A tyrosine sits on a strand of the DUF2283 domain-containing protein from Bacillales, in a site that mixes small hydrophobic side chains, polar amides and an acidic loop. That site is the target here for an antibody Fv.

The target sequence: MCHDHKKDFLKNLPVNYPLGVVYLNGVPVRVSTFLNQNHETGLAYFMDEEGQAVVIDIAKIDGIGFGETEVG

The starting Fv: VH: QVQLVQSGAEVKKPGSSVKVSCKASGGDFNRIVISWVRQAPGQGLEYLGEVLVVFGFTNYNKKFKGRVTITADKSTSTAYMELSSLRSEDTAVYYCARQPVFEPGSTNRDLYWGQGTMVTVSS VL: DVVMTQSPLSLPVTLGQPASISCRSSQSGPDRILKASFNWFQQRPGQSPRRLIYKASERASGVPDRFSGSGSGTDFTLKISRVEAEDVGVYYCMQYLEGQPTFGQGTKLEIK

Modelled complex:
């Protein structure tokens, strides 16, 4: 399926935009901020709560939650 | 095989600058964060800053008030830390460290350190 | 500014006995975030540091199970169940808050 809508959404986020969670095939991954995306590789980069940079394939993102989202 | 090799020891005068290199080998240089930490003789560890190599994004310890500049050169797989306006209190071993940009589902959280670079600031 | 306060600063231990090191963070916040950002490091004599514990209680790769971490709120503890000769060195707590890591002063562990 086309990934252009996810890339367009992420393209409009500022660097360091605050988040809470990214969903990967229904599995929540806690993140604190959006860092940037690499358009050539289709990868998005985030900062997590322990200060570690995290990379996620945009094609695998099911959703994005903001703030102190509870994960279950 | 992941390895970080730092440039050699330096002796500097107060007021000058020092630039320490950290060459990374093994793995993908665009998939790492390079951090810099120093340790004065007989003292503890102190964070200086870091760079997310893929975008060149940096974060700095506010204590240094712009005296620290961290860069990465993708063509040589080398990160640099420059400390300006040197004082005697800046005498320390300077370490670089790398961690992978984390991919969910991976178990790799390994943090690798360079061998350290002694910088001596004396009049 | 965040301050990480370790206790004790010097810890002589008999081989085979347990050891315990405490660290208090001056930072406040939700317990989940304080734990997620909390680490322990070991520096053996003449070596670069290495990470022992991340997320307050998770052992890093290759760290023996005699090392354990715990804590809640602002108070964290590193325990070594049976001290071995190779455990000699300085132990640092570290927490990533306010956009940067902050280290404690270090605890020097020695065999007496």
């Amino acid at each position: 399926m086309c990934h252009d809508h996810k890339k367009d959404f992420l393209k409009n986020l500022p660097v360091n935009y605050p988040l809470g969670v990214v969903y990967l095939n229904g599995v929540p991954v806690r993140v604190s901020t959006f860092l940037n995306q690499n358009h050539e590789t289709g990868l998005a980069y985030f900062m997590d709560e322990e200060g570690q940079a995290v990379v996620i394939d945009i094609a695998k993102i099911d959703g994005i939650g903001f703030g102190e989202t509870e994960v279950g | 095989q992941v390895q970080l090799v730092q440039s050699g020891a330096e002796v500097k005068k107060p007021g000058s600058s020092v630039k320490v290199s950290c060459k990374a080998s093994g793995g993908d240089f665009n998939r790492i964060v390079i951090s810099w930490v120093r340790q004065a003789p007989g003292q503890g560890l102190e964070y200086l800053g870091e760079v997310l190599v893929v975008f060149g994004f940096t974060n700095y310890n506010k204590k240094f008030k712009g005296r620290v500049t961290i860069t990465a050169d993708k063509s040589t797989s080398t990160a640099y830390m420059e400390l300006s306006s040197l004082r005697s209190e800046d005498t320390a071993v300077y370490y670089c460290a790398r961690q992978p940009v984390f991919e969910p589902g991976s178990t790799n959280r390994d943090l690798y350190w360079g061998q350290g670079t002694m910088v001596t600031v004396s009049s | 500014d965040v301050v990480m306060t370790q206790s004790p600063l010097s810890l002589p231990v008999t081989l085979g006995q347990p050891a315990s090191i405490s660290c208090r963070s001056s930072q406040s916040g939700p317990d989940r975030i304080l734990k997620a950002s909390f680490n322990w490091f070991q520096q053996r004599p003449g070596q670069s540091p290495r990470r022992l514990i991340y997320k307050a209680s998770e052992r890093a790769s290759g760290v023996p199970d005699r090392f354990s971490g715990s804590g809640s709120g602002t108070d964290f503890t590193l325990k070594i169940s049976r001290v071995e000769a190779e455990d000699v060195g300085v132990y640092y707590c570290m927490q990533y808050l306010e956009g940067q890591p902050t280290f404690g002063q270090g605890t020097k562990l020695e065999i007496k």

Nothing here is measured: structures and outcomes alike are computed predictions. Each candidate adds a mutation to the incumbent, the best design so far. Binder residues are marked heavy or light and numbered sequentially along each chain; residues without a chain name belong to the target.

## Heavy F55S

Does heavy F55S, in CDR-H2, favour or disfavour binding? It is predicted to disfavour binding strongly.

The phenylalanine lies against N36, Q37 and the site's tyrosine, Y45. Serine is too small to cover that surface, which may be why the candidate has no reliable pose. The starting design remains the incumbent.

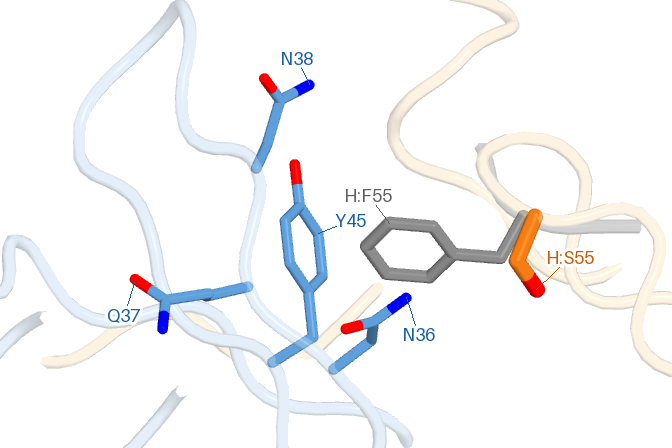
Heavy F55S laid onto the earlier design's pose, with the old side chain gray, the new one orange, and target N36, Q37, N38 and Y45 blue. Only one of the repeated predictions is pictured each time, with dashes for its possible hydrogen bonds; the description keeps to bonds found in a majority of the models.

## Heavy P104G

Does heavy P104G, in CDR-H3, strengthen, weaken or preserve binding? It weakens it greatly, by this estimate.

The proline nestles against the hydrophobic L24, V29, V54 and I56. With glycine, the complex cannot be placed with confidence. Glycine removes the ring and loosens the backbone, and either could contribute. Proline stays.

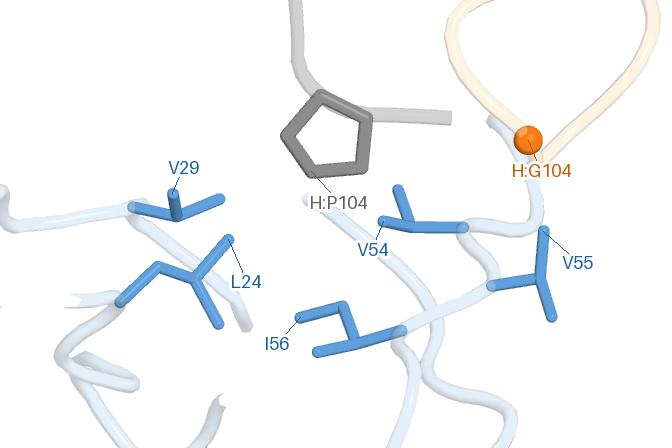
Heavy P104G laid onto the earlier design's pose, with target L24, V29, V54, V55 and I56.

## Heavy F57L

Where does heavy F57L, in CDR-H2, stand relative to the incumbent? Far ahead in predicted binding.

Phenylalanine touches V15 and N36, while leucine keeps V15 and trades the polar N36 for L35. A branched aliphatic side chain plausibly fits this hydrophobic pair better.

CDR-H3 adjusts too: heavy Q99 takes over hydrogen bonding to Q52 from heavy R109 and the backbone of heavy P100, and heavy F102 leaves V54. The gain may therefore not be purely local. This candidate becomes the incumbent.

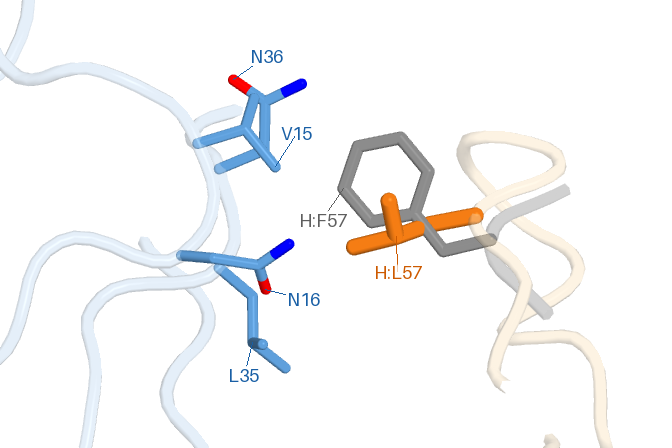
Heavy F57L with target V15, N16, L35 and N36.

## Light A36R

Is light A36R, in CDR-L1, favourable for binding? It is predicted to be unfavourable.

Alanine rests against E49. Arginine instead lies against E50 and forms a salt bridge with it, while light K55 loses its own bridge to that glutamate. The new charge seems to displace an existing partner, and although heavy F102 regains V54, the balance is a loss. Alanine stays.

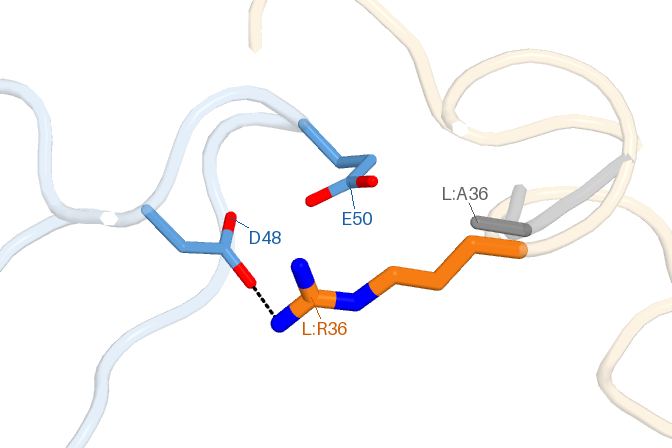
Light A36R with target D48 and E50, the old binder laid onto the new pose.

## Light K55L

What does light K55L, in CDR-L2, do to binding strength? It weakens it sharply, as modelled.

Lysine both packs against E50 and pairs with its charge. Leucine offers that carboxylate only hydrocarbon, a likely mismatch, though no dependable pose emerges to confirm it. The incumbent holds.

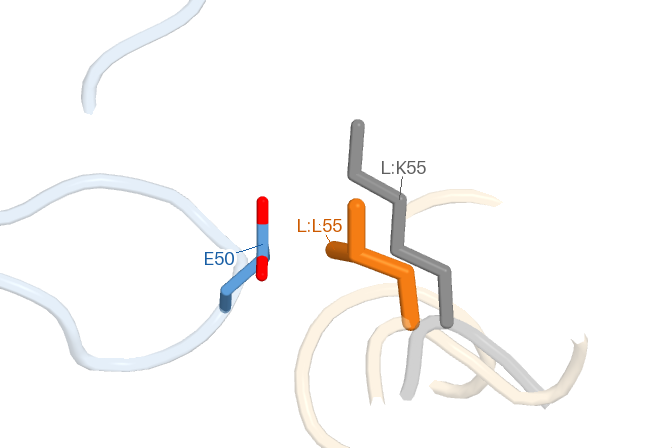
Light K55L laid onto the earlier design's pose, with target E50.

## Heavy E50V

How does heavy E50V, in CDR-H2, compare with the incumbent? About level in predicted binding.

This binder glutamate only grazes M47, and valine makes no lasting contact with the target. There appears to be little to lose or gain in the swap, which is not carried forward.

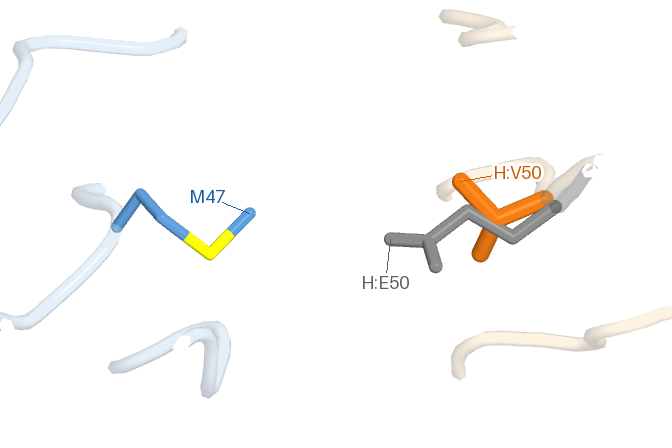
Heavy E50V with target M47.

## Heavy F55K

Does heavy F55K favour or disfavour binding? It heavily disfavours it, according to the prediction.

In the incumbent, the CDR-H2 ring spans N36, Q37, N38 and Y45. Lysine is long, but it is also flexible and charged, and probably cannot replace a flat face against amides and a tyrosine. The candidate's pose is uncertain, and phenylalanine stays.

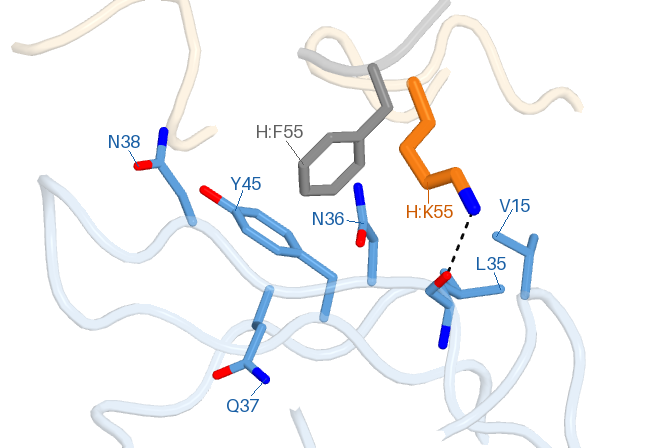
Heavy F55K with target V15, L35, N36, Q37, N38 and Y45.

## Light Y96Q

Does light Y96Q, in CDR-L3, strengthen, weaken or preserve binding? It roughly preserves it, by this estimate.

Tyrosine touches M47, E50 and G51, whereas glutamine reaches only G51. The ring's wider reach apparently adds little, a reminder that an aromatic residue at an interface need not be an anchor. The incumbent is unchanged.

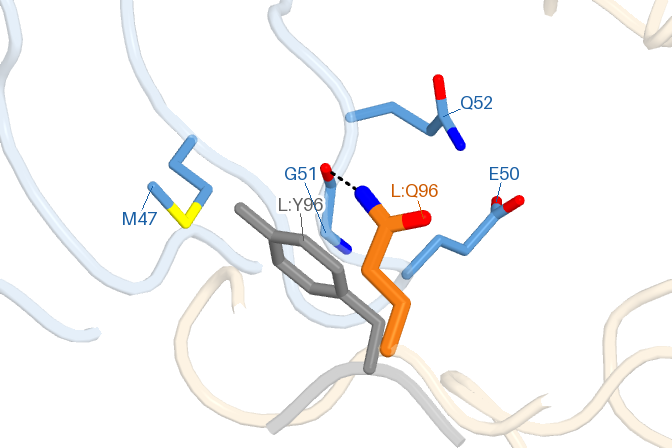
Light Y96Q with target M47, E50, G51 and Q52.

## Heavy F55S beside heavy L57

Where does heavy F55S stand now that the incumbent carries heavy F57L? Far behind in predicted binding.

Serine gives up the ring that covers N36, Q37, N38 and Y45, and again no trustworthy pose results. The nearby leucine evidently cannot compensate, so the mutation is dropped.

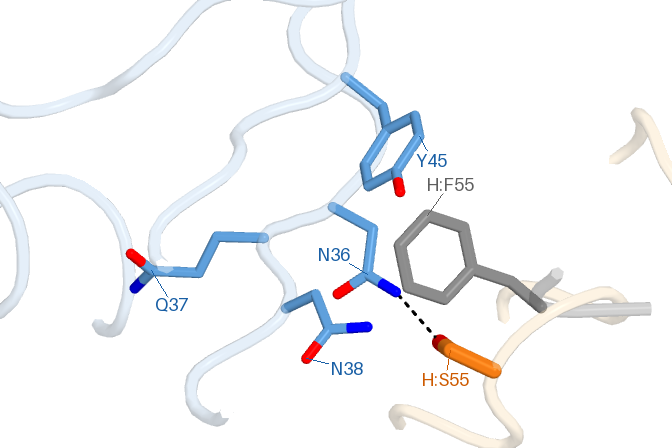
Heavy F55S with target N36, Q37, N38 and Y45.

## Light S37K

Does light S37K, in CDR-L1, favour or disfavour binding? It is predicted to do neither.

Serine just brushes E49 and E50. Lysine lies against E49 and hydrogen bonds to its backbone, but light R32 loses its salt bridge to E68 and heavy P104 loses touch with V54. The gains and losses may cancel. Serine stays.

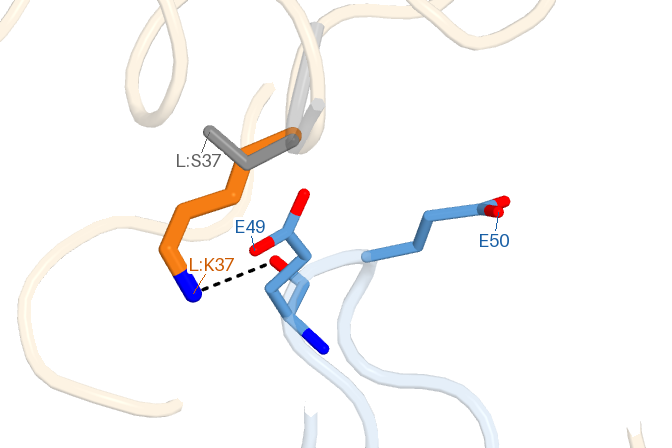
Light S37K with target E49 and E50.

## Heavy F55Q

Is binding stronger, weaker or unchanged with heavy F55Q? Much weaker, by this estimate.

Glutamine could in principle hydrogen bond with N36, Q37 or N38, yet the candidate finds no convincing pose. Taken with serine and lysine, this suggests that those amides and Y45 are better served by a broad nonpolar face than by a polar partner. The incumbent keeps its phenylalanine.

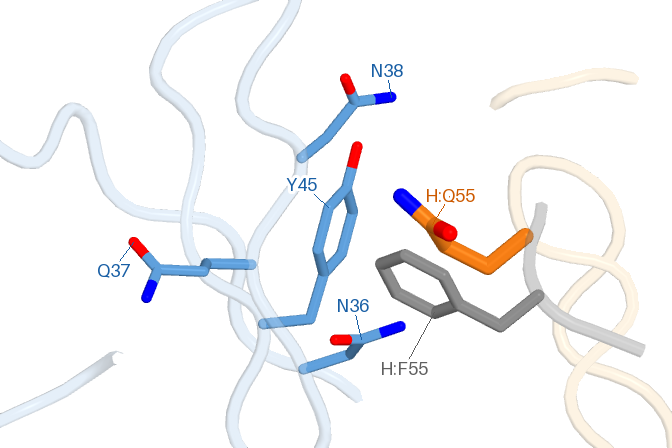
Heavy F55Q with target N36, Q37, N38 and Y45.

## Light P101R

Where does light P101R, in CDR-L3, rank against the incumbent? Ahead in predicted binding.

Proline has no consistent contact with the target. Arginine reaches G51, packing against it and hydrogen bonding to its backbone. Glycine has no side chain to shield its main chain, which plausibly suits a long hydrogen bond donor. The mutation joins heavy F57L in the new incumbent.

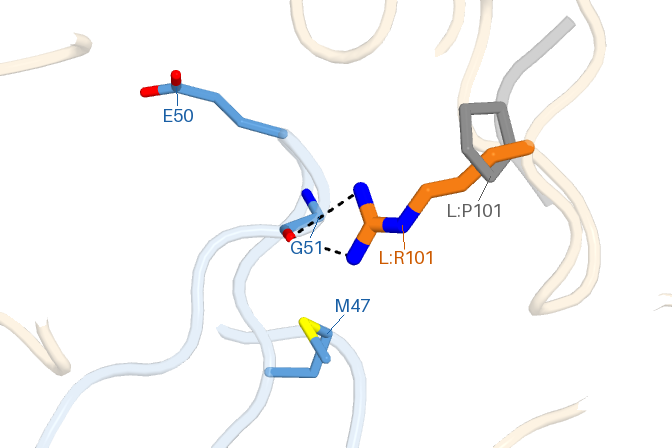
Light P101R with target M47, E50 and G51.

## Light Y96R

Does light Y96R, in the same loop, favour binding or disfavour it? It disfavours it, as computed.

Arginine gives up the tyrosine's contacts with M47 and E50, keeps G51 and hydrogen bonds to its backbone. Meanwhile light R101 loses its hold on G51, and heavy L52 comes away from Y45. Since glutamine is tolerated here in the earlier incumbent, competition between the arginines is a likelier cause than loss of the ring alone. Tyrosine stays.

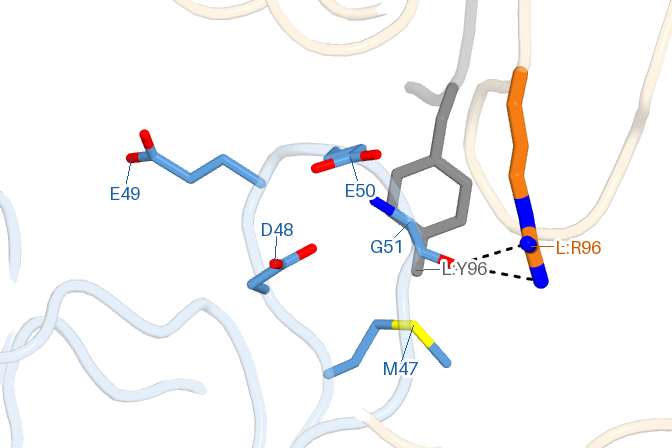
Light Y96R with target M47, D48, E49, E50 and G51.

## Heavy R109Y

Does heavy R109Y, in CDR-H3, strengthen, weaken or preserve binding? It is expected to preserve it, more or less.

Arginine forms a salt bridge with E50, while tyrosine packs against the same glutamate and hydrogen bonds to it. A neutral donor seems able to stand in for the charge here. With no clear gain, the incumbent keeps arginine.

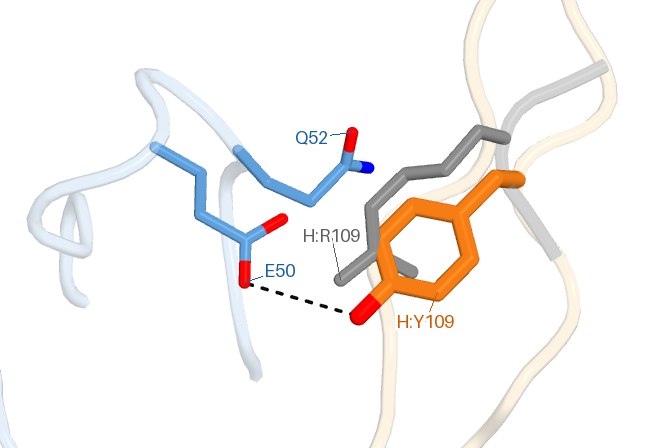
Heavy R109Y with target E50 and Q52.

## Heavy F102V

How does heavy F102V, in CDR-H3, place relative to the incumbent? It comes out ahead in predicted binding.

Both residues make backbone-to-backbone hydrogen bonds with A53 and V55, as neighbouring strands do, and valine also packs against Q52. Its β-branched side chain favours an extended backbone, which may support the pairing.

Elsewhere, heavy L57 picks up N16 and heavy R109 settles against E50 and Q52. Heavy Q99 loses its hydrogen bond to Q52, and light R101 no longer packs against G51, though its hydrogen bond remains. The mutation is kept.

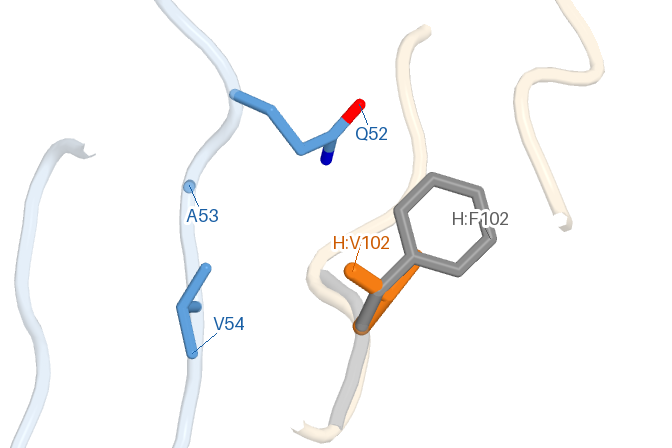
Heavy F102V with target Q52, A53 and V54.

## What this target wants

The best design overall is heavy F57L + light P101R + heavy F102V. Its predicted binding ranks far above the start's, and its interface is modelled with confidence.

Its sequence: VH: QVQLVQSGAEVKKPGSSVKVSCKASGGDFNRIVISWVRQAPGQGLEYLGEVLVVFGLTNYNKKFKGRVTITADKSTSTAYMELSSLRSEDTAVYYCARQPVVEPGSTNRDLYWGQGTMVTVSS VL: DVVMTQSPLSLPVTLGQPASISCRSSQSGPDRILKASFNWFQQRPGQSPRRLIYKASERASGVPDRFSGSGSGTDFTLKISRVEAEDVGVYYCMQYLEGQRTFGQGTKLEIK

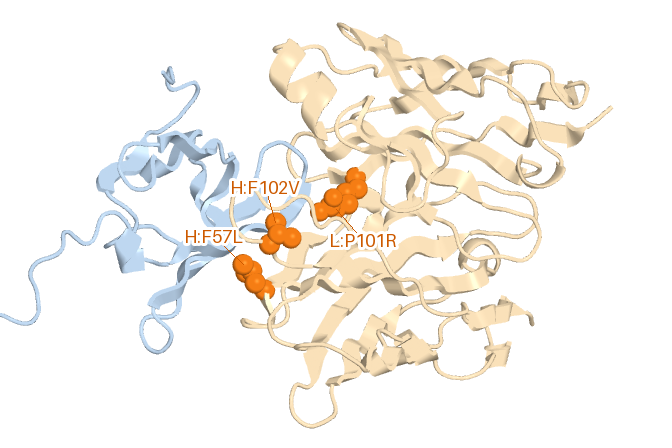
The whole final complex, with the target pale blue, the binder pale orange and the side chains that differ from the start as orange spheres.

The predictions favour nonpolar anchors on the heavy chain: the aromatic heavy F55 across N36, Q37, N38 and Y45, and the rigid heavy P104 against L24, V29, V54 and I56. Nearby, smaller branched side chains do better than phenylalanine, with leucine at heavy 57 beside V15 and L35, and valine at heavy 102 where the backbone pairs with the target's strand.

Around the acidic loop, they favour lysine at light 55 beside E50, although its salt bridge is absent from the final model. Heavy 109 can engage E50 with either arginine or tyrosine, and light 101 benefits from an arginine that reaches the backbone of G51. Heavy 50 and light 37 tolerate the substitutions tried, and light 96 accepts glutamine.

The predictions argue against small or polar replacements for heavy F55, glycine at heavy 104 and leucine at light 55. They also disfavour arginine at light 36 or light 96, where it appears to compete for a target residue that already has a partner.